Student: Which residue stands out at this site on the target, the protein NrdI?

Tutor: A loop phenylalanine that the starting minibinder surrounds with an arginine, a tyrosine and a phenylalanine of its own. All the structures here, and every gain, loss or tie in binding, are computed rather than measured.

Student: These are the sequences.

Target: MDTQDTQRERELSAPEIPAETEEGSAALGAVVYFSSASENTSRFIKNCHLEKQGINVYRIPLRPKEPALNVDEPYILVVPTYGGGNPKKAVPVQVKKFLNDPANRAGIQGVIASGNTNFGEAFCAAGDMISAKCKVPFMYYFELMGTQQDREKVTRGVVDFFTRRKTAQANTAQS

Starting binder: MTEDEKTEKRFLELQRELLEKKDEFSPSERRRARELIRRAFQKIWEENQELAEKLTPFITRFYAAMLEGQ

Computed backbone of the complex, before any changes:
């Protein structure tokens, strides 16, 4: 009597992007964000309610003692701009550390940045610099904590972005 | 000409005009040039992500050029 397990494993269908969360929604995509002690970006992201749309949300650690974050899926990066007018200081060091890991860098699909108009020449410069360096679009910018309209536009844009890519992946797999 | 083709042409024309003047710009003028392109691209991303994807290589090169020597 022959063992029959291995041949049937190739017939198992699997989701193209499986979600392993307890709630079970397939991951449509991901957002990775950094937020300073002010928590402005954290509140913006929390009020987008992205998990309800099937978007995994990851926070880049604020403190060195926190475990390093590794993200193994495609994501949009959301960051504040730092540096008080100096573009060279615009990208938070925690974001630089995250993106310097090649595994994390490989997943970036785009950047959303906040700014403070008091920064003058450095307004939203973190988005410009990440876009140039990582070859990804600077998708959206907002001031400080953002408005309700900003949250609605970002949420819709993030969901649309990943929905379109999931459809394109399915079509390519057929050819 | 479709509306997407008009939008693409207008965006690329603006970008080209700014790049042609890059060496005459002060740092403040380069920042304003980046702000113009950023605002225009954001509207495209909000309304037409297929076009935004097509334009991405142009915008990343634009930012690299306007940040050069800063």
């Amino acid at each position: 009597m022959d063992t029959q397990d291995t041949q049937r494993e190739r017939e198992l269908s699997a989701p193209e992007i499986p979600a392993e969360t307890e709630e079970g929604s397939a991951a449509l995509g991901a957002v990775v964000y950094f937020s300073s002690a002010s928590e402005n970006t954290s509140r913006f992201i929390k009020n987008c309610h992205l998990e309800k749309q099937g978007i995994n949300v990851y926070r880049i650690p604020l403190r060195p003692k926190e475990p390093a974050l590794n993200v193994d899926e495609p994501y949009i990066l959301v960051v504040p701009t730092y540096g008080g007018g100096n573009p060279k200081k615009a990208v938070p060091v925690q974001v630089k550390k995250f993106l310097n890991d090649p595994a994390n860098r490989a997943g970036i699909q785009g950047v959303i940045a906040s700014g403070n108009t008091n920064f003058g020449e450095a307004f939203c410069a973190a988005g410009d610099m990440i876009s140039a360096k990582c070859k990804v679009p600077f998708m959206y910018y907002f001031e400080l904590m953002g408005t309700q309209q900003d949250r609605e536009k970002v949420t819709r844009g993030v969901v649309d972005f990943f929905t379109r890519r999931k459809t394109a992946q399915a079509n390519t797999a057929q050819s | 000409m479709t509306e997407d083709e008009k939008t693409e042409k207008r965006f690329l024309e603006l970008q080209r005009e700014l790049l042609e003047k890059k060496d005459e710009f002060s740092p403040s003028e380069r920042r304003r040039a980046r702000e113009l392109i950023r605002r225009a691209f954001q509207k495209i991303w909000e309304e037409n992500q297929e076009l935004a994807e097509k334009l991405t290589p142009f915008i990343t090169r634009f930012y690299a050029a306007m940040l050069e020597g800063q």

What verdict would you give the binder substitutions R38K, R39Y, W45F and L67M together?

Tutor: Very unfavourable; predicted binding falls steeply. In helix 2, R38 forms a salt bridge with target D128, hydrogen-bonds to the F123 backbone and lies against F138, that loop phenylalanine, and Y141. R39 grazes target Y141, W45 covers M139, Y140 and G157, and L67 in helix 3 meets D128 and M129. The candidate has no reliable docked structure to compare. Losing arginine's branched head or tryptophan's broad ring could be costly, but no single substitution can be blamed. The start remains the running best.

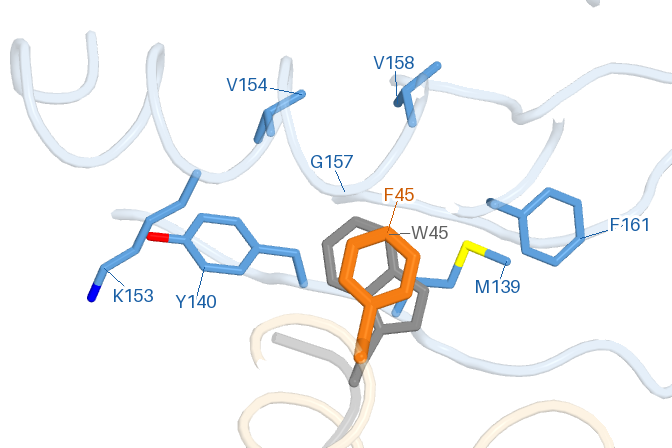
W45F near target M139, Y140 and G157, with the old side chain gray, the new one orange and target residues blue. In every panel, a dashed line is a polar contact in that particular model; some don't hold up in repeat predictions, and the text doesn't count them.

Student: Which direction does affinity move with T60S, in helix 3?

Tutor: Sharply downward, in the prediction. Threonine nestles against target S131, K135 and V136, whereas serine keeps only K135. Binder R38 also loses its hydrogen bond to the target's F123 backbone. Threonine's methyl group probably helps seat the helix, so it stays.

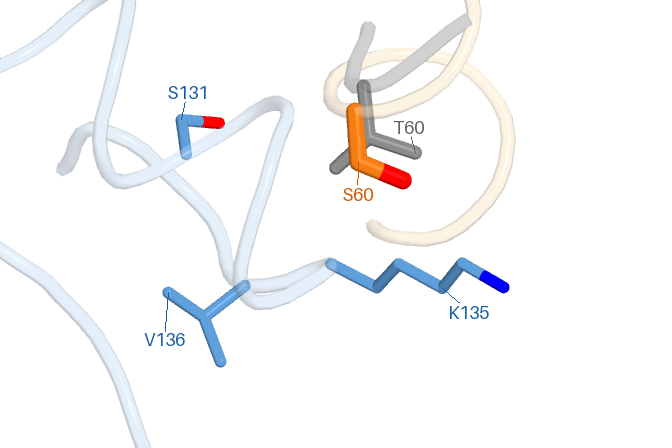
T60S beside target S131, K135 and V136.

Student: Would combining E24S, P27L, E46L and Q70L be a step backward?

Tutor: No, a predicted step forward. In helix 2, L46 gives up glutamate's salt bridge with target K153 but still rests against K153 and Y140, whose chain and ring may suit a nonpolar neighbour. L27 brushes target E121, where proline has no lasting contact. Position 24 in helix 1 stays clear of the target, and position 70 at the tail skims K88 either way. The credit can't be divided, and all four enter the new running best.

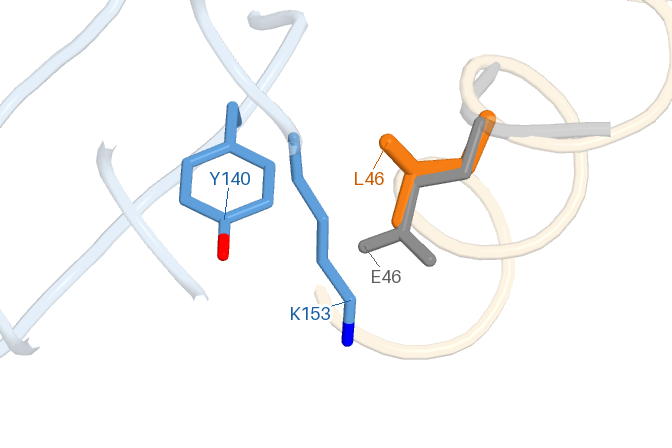
E46L beside target Y140 and K153.

Student: What is your best estimate for E35Q in helix 2: does it strengthen, weaken or preserve binding?

Tutor: Preserves it, by this estimate. Glutamate only grazes target G120 and F123, while glutamine's amide hydrogen-bonds to the E121 backbone. That bond may merely replace one with water. The running best keeps E35.

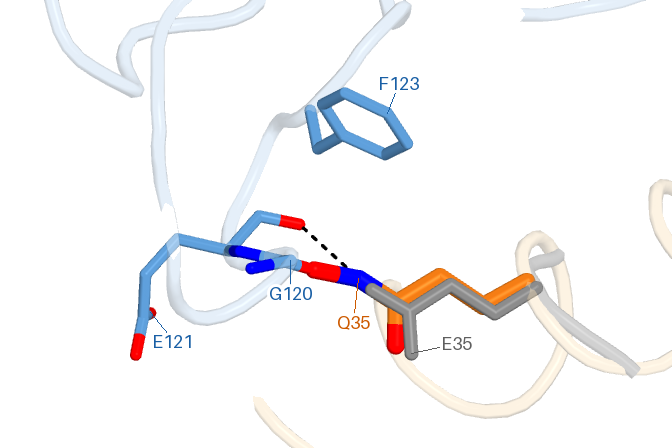
E35Q near target G120, E121 and F123.

Student: What is the verdict on E53D, in helix 3?

Tutor: Neutral; predicted binding is flat. Glutamate pairs with target R164, and the shorter aspartate pairs with both R164 and R165. The extra salt bridge brings no evident benefit, so E53 stays.

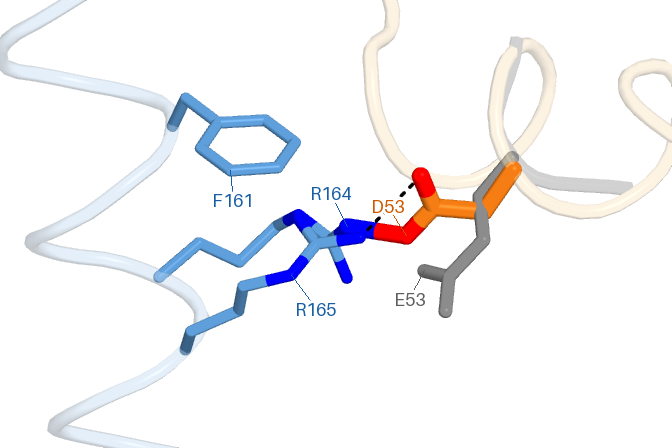
E53D with target R164 and R165.

Student: Which way does Y63L, in the same helix, move affinity?

Tutor: Nowhere much, as modelled. The tyrosine spans target D128, S131 and F138, and leucine retains only D128. The contacts don't explain why that loss is tolerated. The running best is unchanged.

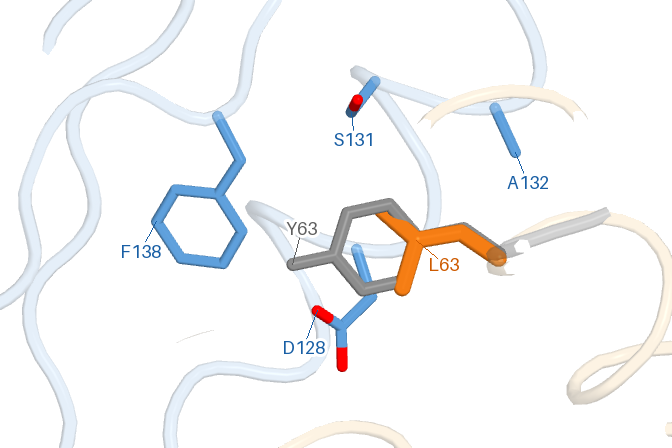
Y63L near target D128, S131 and F138.

Student: Would Q42S, in helix 2, set the binder back?

Tutor: No, the prediction is more like standing still. Glutamine lies along the target strand at Y140 and Y141, hydrogen-bonding to the Y141 backbone. Serine still touches Y141 and bonds to the M139 backbone instead, which may compensate. Q42 is retained.

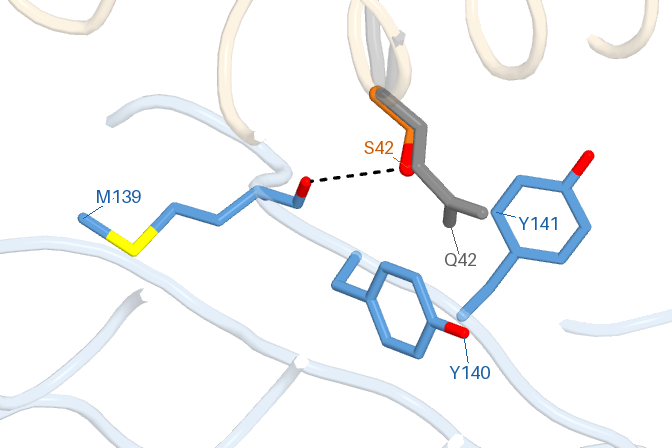
Q42S beside target M139, Y140 and Y141.

Student: Do L27H, E50W, T56V and I59S together strengthen, weaken or preserve binding?

Tutor: They are expected to preserve it. In helix 3, valine resembles threonine in shape and keeps its contacts with target V136 and P137. W50, like glutamate, only skims target R164. H27 and S59 lose faint contacts with target E121 and S131, respectively. Opposing effects could be hidden in the group, and none is carried forward.

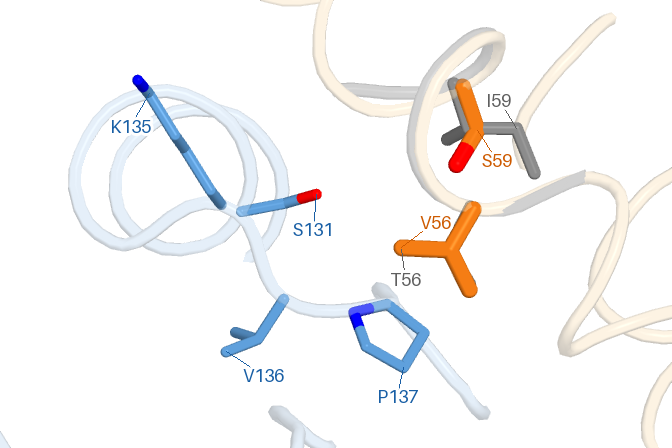
T56V and I59S near target S131, V136 and P137.

Student: How would you judge A64M, in helix 3?

Tutor: Neutral, with computed binding level. Methionine is much longer than alanine, yet it too just brushes target A132. The backbone of binder L70 gains a hydrogen bond to target K88, without apparent benefit. A64 stays.

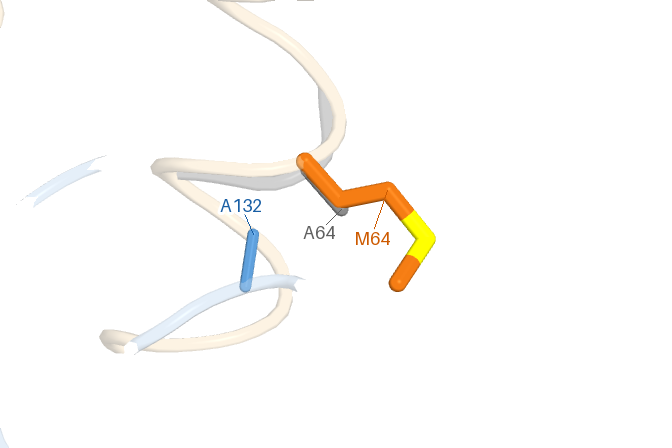
A64M beside target A132.

Student: Where does affinity go with Q42M?

Tutor: It stays put, in the prediction. Methionine keeps glutamine's packing against target Y140 and Y141 but drops the backbone hydrogen bond. That bond seems dispensable, at least when a nonpolar chain lies against the tyrosines. The running best still has Q42.

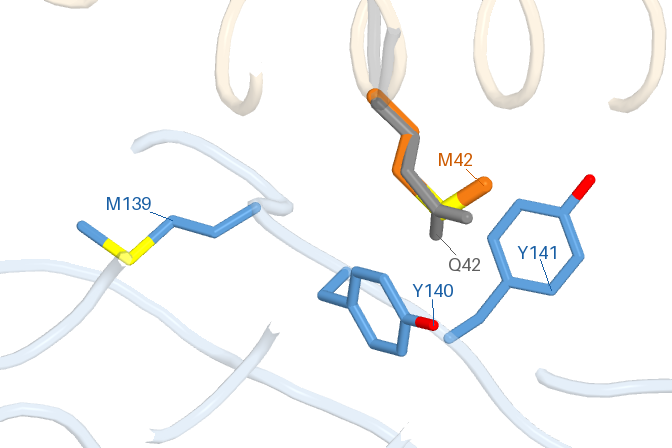
Q42M beside target Y140 and Y141.

Student: Would I59Q, in helix 3, be a step backward?

Tutor: No, it is predicted to improve binding. Isoleucine makes only glancing contact with target S131. Glutamine reaches F138, resting against it and hydrogen-bonding to its backbone. Reach and a polar tip together probably matter, since the short serine tried here in a group makes no steady contact. This candidate becomes the running best.

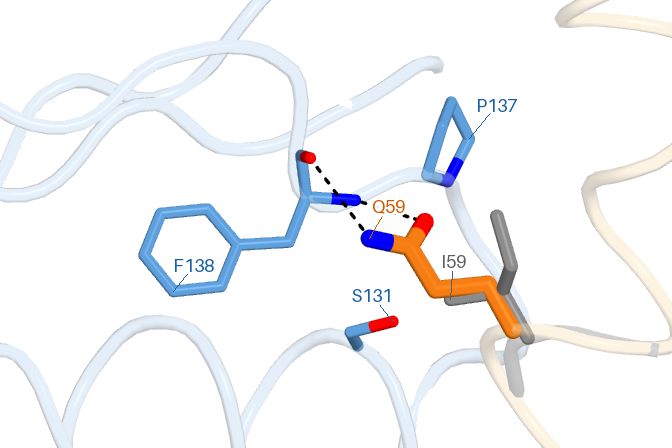
I59Q near target S131, P137 and F138.

Student: What is your estimate for R39A, in helix 2?

Tutor: Binding is preserved, by this estimate. Arginine and alanine both have only marginal contact with target Y141, so the long charged chain appears to add little. The substitution isn't adopted.

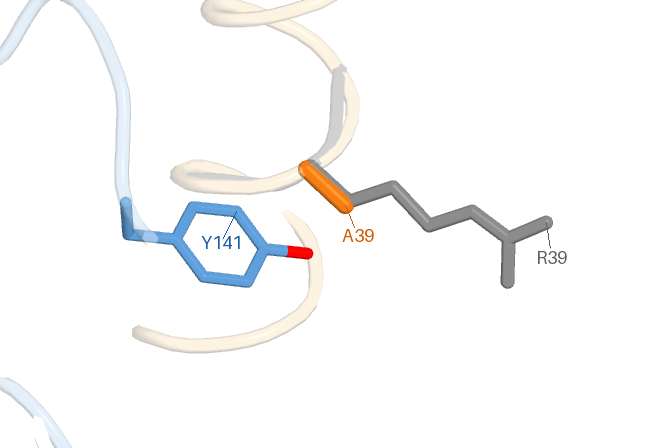
R39A beside target Y141.

Student: And your verdict on E53K?

Tutor: Neutral; modelled binding holds. Reversing the charge removes the salt bridge with target R164, and lysine finds no steady partner. Together with the aspartate result, this suggests that charge pairing here counts for little, perhaps because water competes for it. E53 remains.

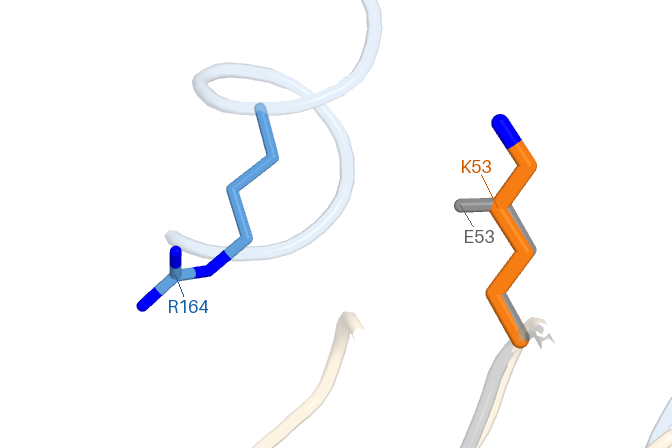
E53K near target R164.

Student: Which direction does affinity take with R31K, in helix 2?

Tutor: Neither up nor down, as computed. Arginine leans on target G120 and E121, while lysine keeps the positive charge and touches only E121. The glycine contact seems minor. R31 stays.

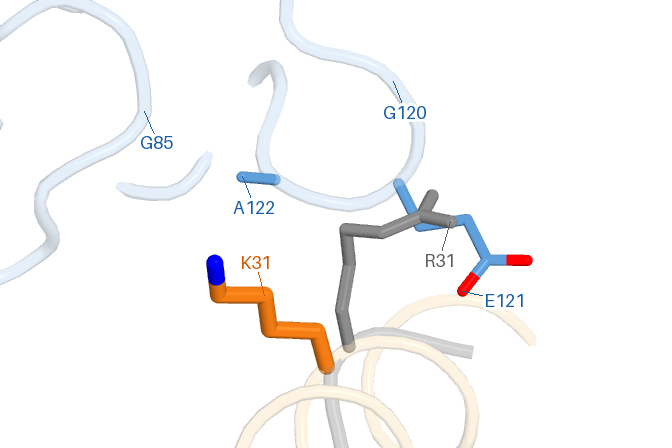
R31K near target G120 and E121.

Student: Would R31Q cost the binder anything?

Tutor: No, predicted binding stands about still. Glutamine also loses target G120 and keeps E121, this time without a charge. Position 31 therefore seems not to depend on attraction to that glutamate. The running best is unchanged.

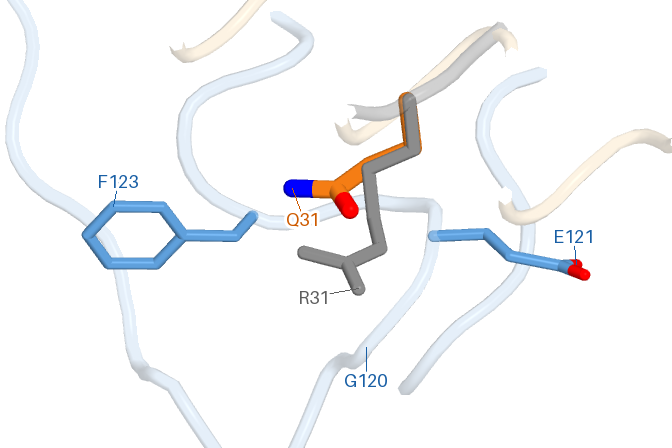
R31Q near target G120, E121 and F123.

Student: Which design comes out best overall?

Tutor: The one carrying E24S, P27L, E46L, I59Q and Q70L. It is predicted to bind better than the start, and its interface is modelled with confidence.

Final binder: MTEDEKTEKRFLELQRELLEKKDSFSLSERRRARELIRRAFQKIWLENQELAEKLTPFQTRFYAAMLEGL

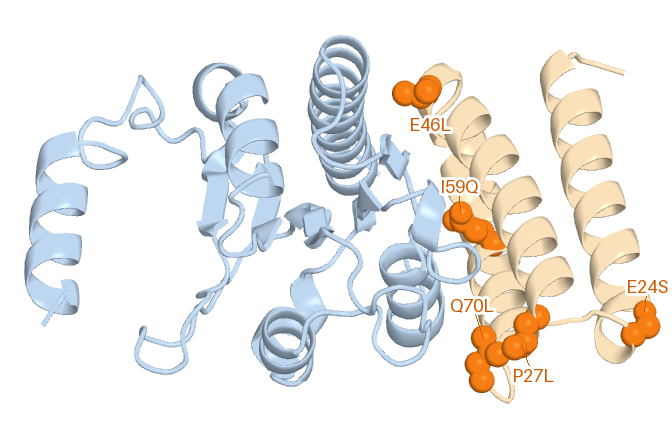
The final complex, with the target pale blue, the binder pale orange and side chains that differ from the start as orange spheres.

Student: So what does this target want from a binder?

Tutor: The predictions favor two helices laid over the target's stretch from V136 to Y141 and its neighbouring helices. The clearest single preferences are threonine at binder position 60, fitted against target S131, K135 and V136, and glutamine at 59, reaching the F138 backbone. Leucine at 46 suits target Y140 and K153, though its support comes from a group of substitutions.

The modelled interface also rests on binder R34 and R38 pairing with target D128, F41 against P137 and F138, W45 over M139, Y140 and G157, Q49 bonding to the backbone at G157 and F161, and L67 against D128 and M129. None of these is changed alone, so their roles are inferred from contacts.

The predictions argue against shrinking T60 to serine or making R38K, R39Y, W45F and L67M together. They tolerate the single substitutions tried at binder positions 31, 35, 39, 42, 53, 63 and 64, where an added salt bridge or hydrogen bond is no guarantee of a gain.